# Stepwise replacements in a minibinder against a Clostridium amidase domain protein

The target is a putative amidase domain-containing protein from Clostridium, possibly a single domain of it.

Target sequence: MYYNNISAVSYATEYALSPNNKFVYMKPYGKIGGDCASFLSQCLLAGGSRMQYSDLPWFYQSISSSPYYKCPINWSVASSLYWFLMNNSTRSNYGPKGKLLNDISELTLGDLIFFQNSNKKIFHGSIVTSFDGEGTPLISQHTYNGLNVHIRSEYFKDTIYYVRIFI

Starting minibinder: GSLKKYATFDDLSREDKREFLLWAVYNFLEKSGGKIKPTKEKLEDLFGFKSKDEENDEIIKEVLAEFQ

Structure prediction before any mutation:
Amino acid sequence: MYYNNISAVSYATEYALSPNNKFVYMKPYGKIGGDCASFLSQCLLAGGSRMQYSDLPWFYQSISSSPYYKCPINWSVASSLYWFLMNNSTRSNYGPKGKLLNDISELTLGDLIFFQNSNKKIFHGSIVTSFDGEGTPLISQHTYNGLNVHIRSEYFKDTIYYVRIFI
Amino acid sequence: GSLKKYATFDDLSREDKREFLLWAVYNFLEKSGGKIKPTKEKLEDLFGFKSKDEENDEIIKEVLAEFQ
């Protein structure tokens, strides 16, 4: 079973500006949190990843009554999703796995990008959905919701992790 | 080093636990329209964690108090 990066990109393109109502859209509390990791997890699911309920949990479950949904931090929190992908890469689980790329020039469609702040905390993530006429990668994301936007220039002041997905 | 381990709430730093819980309580209240009180048990259920750590109980209590 292989990661279908085209299906992941198609999902991202469809739902970046119009969130999929099958999933709770997770609003930021001030500058804390948001929907970026849950959006990426949805893209990975669309790319053929299977939910993982044990060892390193990564899943989303909709419930008709309180609490209305269940999803572990590996699904919903950017730093936890990143470390989940790194840790899962050493396991034989069904869920998605990540491999670090050396630099931005190695990016292809469906790769993930994680952004770190000056405190070395991963705070945001996005998916490569296109390239501009000069070959610069364009990303799609939630919170803020963006489709085929440039990486913000200030993010290059700190470490950026370029992640290739495999299953 | 324990950098490769963190797939559970208990593995987060105290600061990261607090930030996660603030965000989680906010979203729980938004989903419920403010009509359902957030509890430790409901948050554990929502995000799939169980905590017997006294530090976690303190953090949860502090966070819930910010919304009361």
């Amino acid at each position: 079973m292989y990661y279908n990066n085209i299906s992941a990109v198609s999902y991202a393109t469809e739902y970046a500006l119009s969130p999929n109502n099958k999933f709770v859209y997770m609003k930021p509390y001030g500058k804390i949190g948001g929907d970026c990791a849950s959006f990426l997890s949805q893209c990975l699911l669309a790319g053929g990843s299977r939910m993982q309920y044990s060892d390193l949990p990564w899943f989303y479950q909709s419930i008709s009554s309180s609490p209305y949904y269940k999803c572990p931090i590996n699904w919903s929190v950017a730093s936890s999703l990143y470390w989940f992908l790194m840790n899962n890469s050493t396991r034989s689980n069904y869920g998605p796995k990540g491999k670090l790329l050396n630099d931005i020039s190695e990016l292809t469609l469906g790769d993930l990008i994680f952004f770190q702040n000056s405190n070395k905390k991963i705070f945001h993530g996005s998916i490569v959905t296109s390239f501009d006429g000069e070959g610069t990668p364009l990303i799609s994301q939630h919170t803020y919701n963006g489709l085929n936007v440039h990486i913000r220039s200030e993010y290059f002041k700190d470490t950026i992790y370029y992640v290739r997905i495999f299953i | 080093g324990s950098l490769k381990k963190y797939a559970t709430f208990d593995d987060l730093s105290r600061e990261d636990k607090r930030e996660f819980l603030l965000w989680a309580v906010y979203n729980f209240l938004e989903k419920s329209g403010g009509k359902i009180k957030p509890t430790k048990e409901k948050l554990e259920d929502l995000f799939g964690f169980k905590s017997k750590d006294e530090e976690n109980d303190e953090i949860i209590k502090e966070v819930l108090a910010e919304f009361q």

All structures and outcomes here are computed predictions, with nothing measured in a lab.

## Step 1: A7Q

A7Q, in the binder's N-terminal loop, performs about like the starting design in silico. Alanine makes a backbone hydrogen bond to target N74, whereas glutamine rests against target L56 instead. The trade may simply be even, and A7 stays.

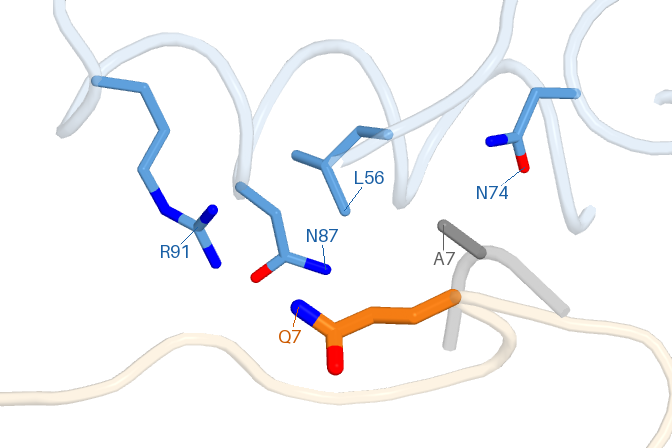
A7Q, with the old side chain in gray, the new one in orange, and target L56, N74, N87 and R91 in blue. The close-ups each come from a single predicted structure, whose polar contacts are dashed; only those that persist from model to model count as bonds in the text.

## Step 2: Y26F

Y26F in helix 1 leaves predicted performance essentially unchanged. Either ring lies against target K27, P28 and Y29, which suggests that the hydroxyl adds little. The starting design is retained.

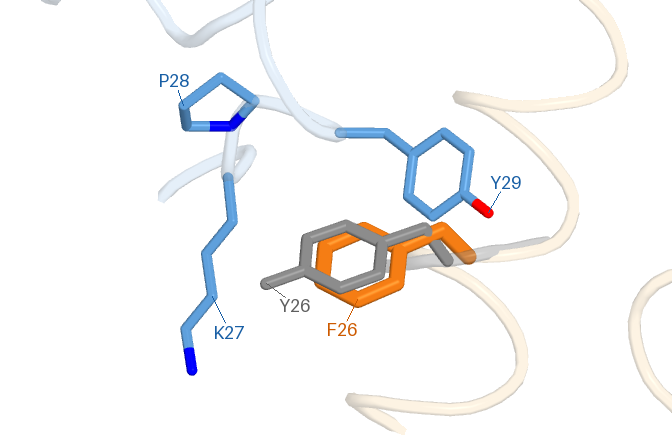
Y26F beside target K27, P28 and Y29.

## Step 3: K5T and F47M

Combining K5T in the N-terminal loop with F47M in helix 2 gives a computed tie. Threonine, like lysine, only grazes target N87. Methionine exchanges the ring's packing against target C71 for faint contacts with C71, P72, I73 and S76. Neither replacement is kept.

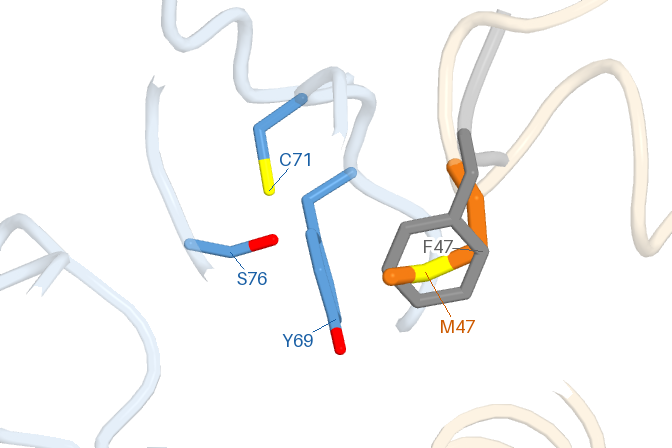
F47M with target Y69, C71 and S76.

## Step 4: D16Q and F47M

D16Q in helix 1, paired with F47M, also matches the starting design in silico. Neutral glutamine loses the salt bridge to target K121, and methionine only brushes target C71 and P72. The bridge may be dispensable because binder E19 also pairs with K121. The pair is set aside.

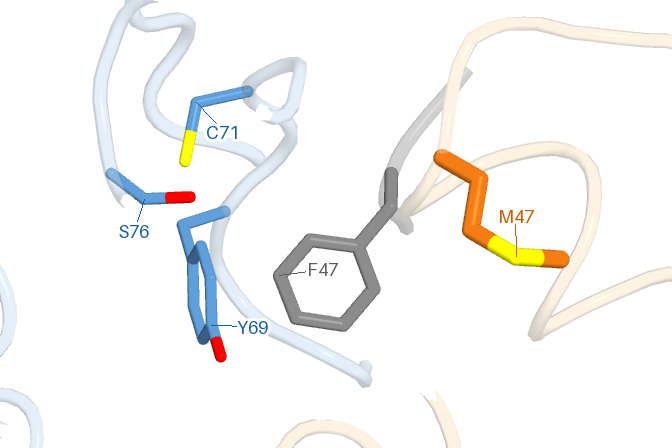
F47M in this pairing, near target Y69, C71 and S76.

## Step 5: D16Y

With D16Y alone, the modelled result is again level. Tyrosine still lies against target K121 but cannot form aspartate's salt bridge, further evidence that this charge is optional. D16 remains.

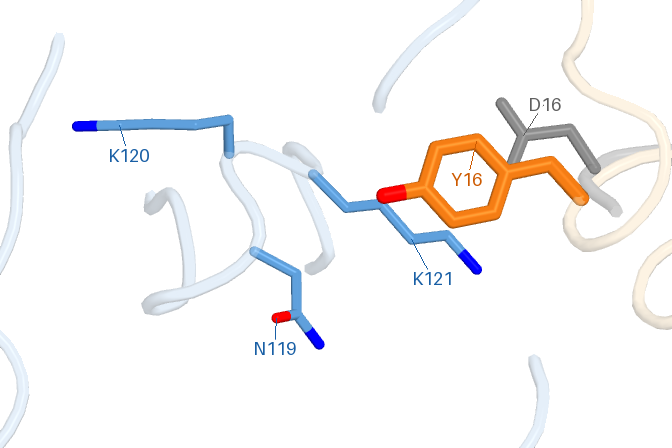
D16Y next to target N119, K120 and K121.

## Step 6: K5M and L22F

K5M in the loop plus L22F in helix 1 underperforms the starting design in silico. Binder position 5 shifts its glancing contact from target N87 to W83, while phenylalanine meets target Y29 as leucine does. These contacts don't explain the decline, and neither replacement can be blamed alone. Both are dropped.

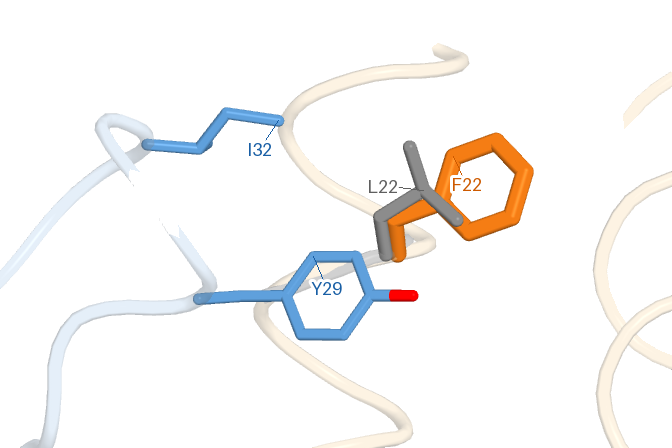
L22F alongside target Y29 and I32.

## Step 7: E30Q

E30Q, late in helix 1, makes no appreciable difference in silico. Glutamate's salt bridge to target K27 fades to a passing touch from the neutral amide, so this charge pair seems to contribute little. The binder keeps E30.

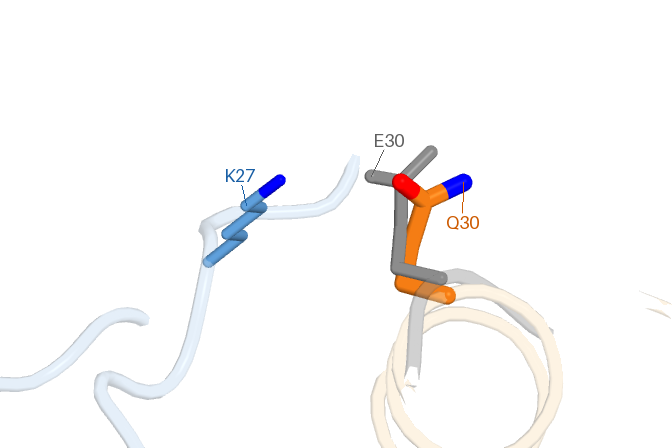
E30Q and target K27.

## Step 8: A7S and K42N

A design carrying A7S in the loop and K42N in helix 2 is predicted to be on a par with the start. Serine preserves the hydrogen bond to target N74, as suits a backbone interaction, and neither residue at binder position 42 steadily engages the target. Neither is carried forward.

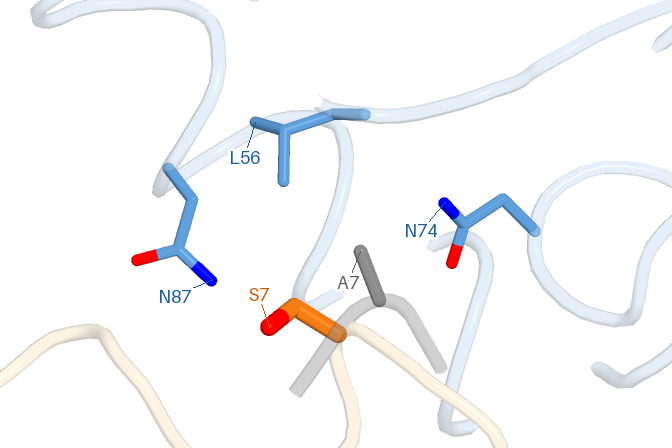
A7S among target L56, N74 and N87.

## Step 9: K4G

The loop replacement K4G comes out even in silico. The backbone hydrogen bond to target N87 dwindles to a marginal contact, perhaps because glycine loosens the loop, but at no evident cost. The start is still the best design so far.

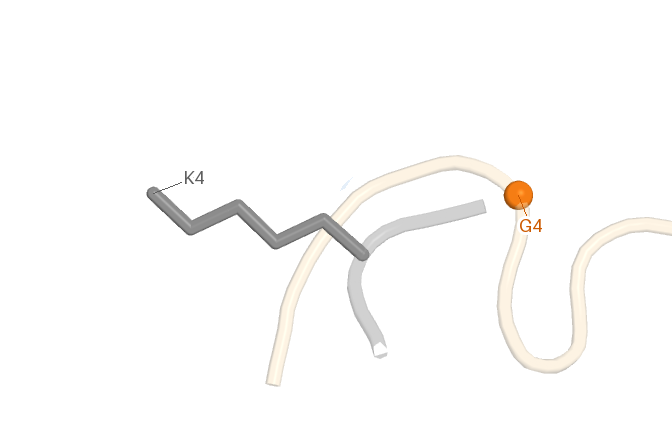
K4G, with the old binder overlaid on the new pose and no target residue near enough to draw.

## Step 10: K42F and F67I

Together, K42F in helix 2 and F67I in helix 3 underperform in silico. Binder position 42, previously unengaged, now reaches target Y68, but isoleucine hardly reaches target Y29, where F67 lies snugly. Binder F28 and L46 also lose contact with target P67. Either the missing ring or the added bulk could be responsible, and both replacements are discarded.

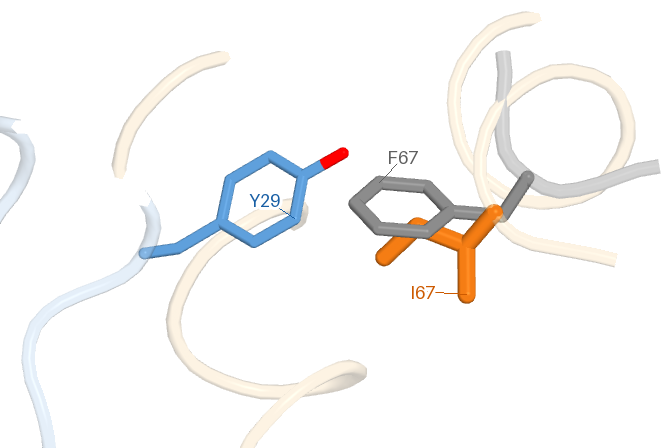
F67I near target Y29.

## Step 11: I36E

I36E, in the loop after helix 1, outperforms the starting design in silico. Isoleucine only skims target S66, whereas glutamate hydrogen-bonds to S66 and Y68 and leans on the Y68 ring. Both target residues carry hydroxyls, so a hydrogen-bond acceptor plausibly suits them better than a hydrocarbon. This becomes the best design so far.

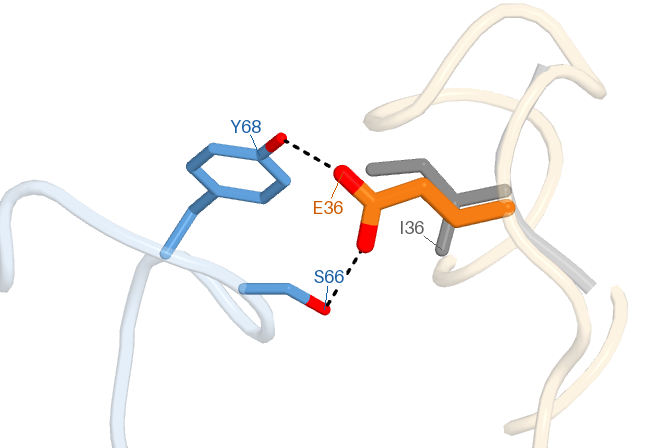
I36E with target S66 and Y68.

## Step 12: A7L and L46Q

Adding A7L in the N-terminal loop and L46Q in helix 2 yields a design that outperforms the I36E variant in silico. In that variant, alanine only brushes target L56, N74 and N87. The larger leucine settles against target L56, F84 and N87, and binder Y6 gains a backbone hydrogen bond to target S80.

Q46 preserves L46's packing with target P67 and Y69 and its main-chain hydrogen bond with C71. Fuller hydrophobic contact at position 7 is a tempting explanation, but neither replacement is tested alone. Both are carried forward.

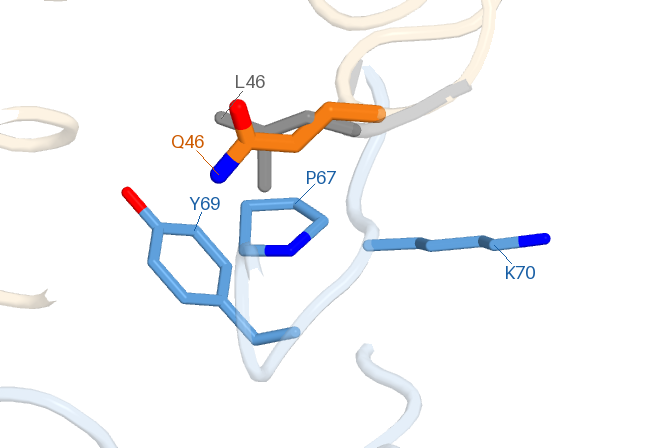
L46Q beside target P67, Y69 and K70.

## Step 13: Q46E

Q46E in helix 2 underperforms the best design so far by a large margin in silico. Glutamate keeps the main-chain bond with target C71 and adds a hydrogen bond to Y69, but both it and binder F28 lose their packing against target P67. Binder E36 also switches its hydrogen bond from target S66 to Y68.

Since leucine and glutamine are both accommodated, the likely problem is charge: a carboxylate is costly to strip of water, and this one sits next to binder D45. Q46 stays.

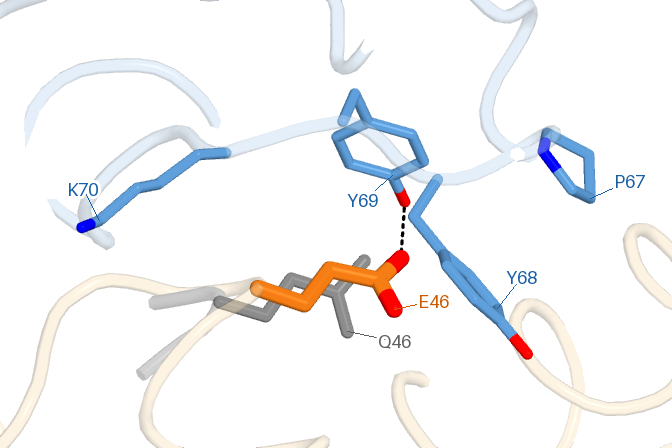
Q46E with target P67, Y68, Y69 and K70.

## Step 14: E36S

The loop replacement E36S holds level with the best design so far in silico. Serine hydrogen-bonds to target S66 just as glutamate does, suggesting that polarity matters here more than charge or length. E36 is retained.

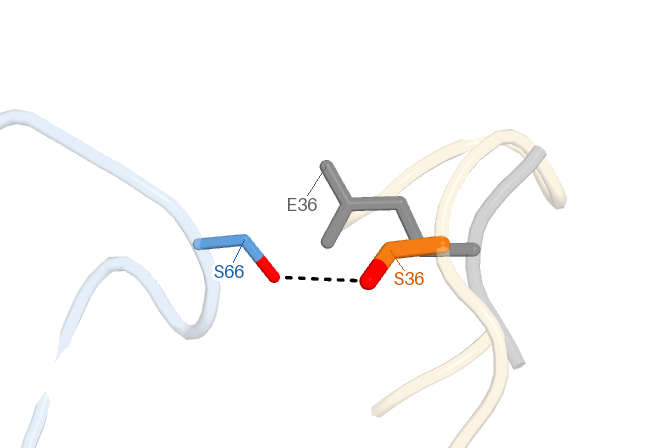
E36S next to target S66.

## Step 15: F47N

In silico, F47N in helix 2 outperforms the best design so far. The ring's packing against target C71 gives way to light contacts with C71, P72 and I73. Elsewhere, binder L7 moves from target L56 to W83, and binder E30 comes to rest against target K27.

The local contacts don't explain the gain, especially as methionine also loosens this contact in the earlier paired steps, which bring no benefit. N47 is kept.

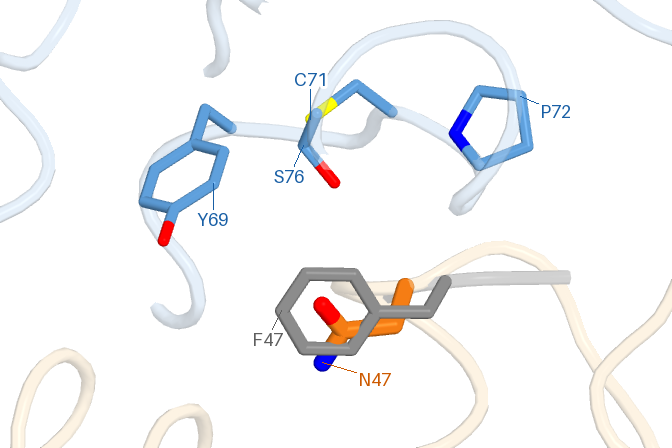
F47N among target Y69, C71, P72 and S76.

## Step 16: L3Y

L3Y, in the N-terminal loop, ties with the best design so far in silico. Leucine contacts target N87, while tyrosine spreads across W83, M86, N87 and T90. The wider footprint brings no predicted advantage, so L3 stays.

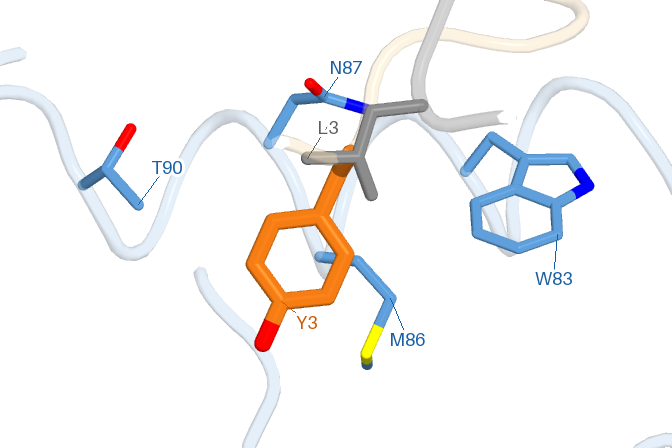
L3Y against target W83, M86, N87 and T90.

## The final design and what the target wants

The overall best design carries A7L, I36E, L46Q and F47N. It far outperforms the start in silico, and its interface is predicted with confidence.

Final sequence: GSLKKYLTFDDLSREDKREFLLWAVYNFLEKSGGKEKPTKEKLEDQNGFKSKDEENDEIIKEVLAEFQ

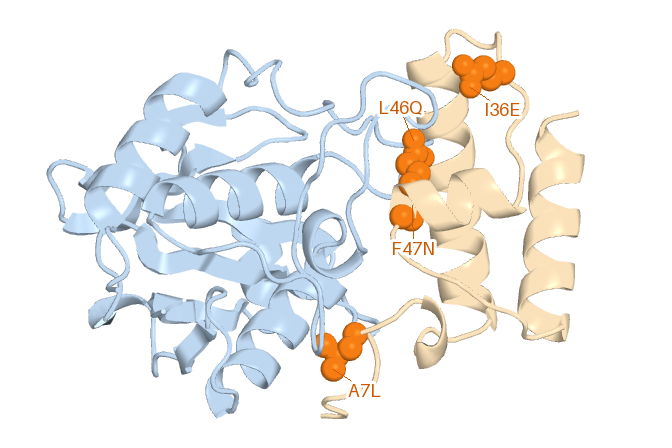
The final complex, with the target in pale blue, the binder in pale orange and side chains that differ from the start as orange spheres.

The modelled interface centres on binder helix 1. W23 nestles among target M26, P28, I32, G33, G34 and S76, and both W23 and N27 hydrogen-bond to the backbone of target K27. Binder F20 covers target I73 and V77, and binder F28 meets target P67. These positions are never varied, so their importance is inferred from the structure. Binder L22, Y26 and F67 gather around target Y29, with either tyrosine or phenylalanine acceptable at 26.

Around that core, the predictions favor a hydrogen-bonding side chain, glutamate or serine, at binder position 36 facing target S66. They also favor asparagine over phenylalanine at 47, and leucine at 7, against target W83 and F84, in combination with neutral glutamine at 46. The salt bridges from binder D16 and E30 each appear optional.

Above all, the predictions argue against glutamate at binder position 46. They also disfavor K5M with L22F and K42F with F67I, both of which alter a side chain facing target Y29, so keeping L22 and F67 is the cautious choice.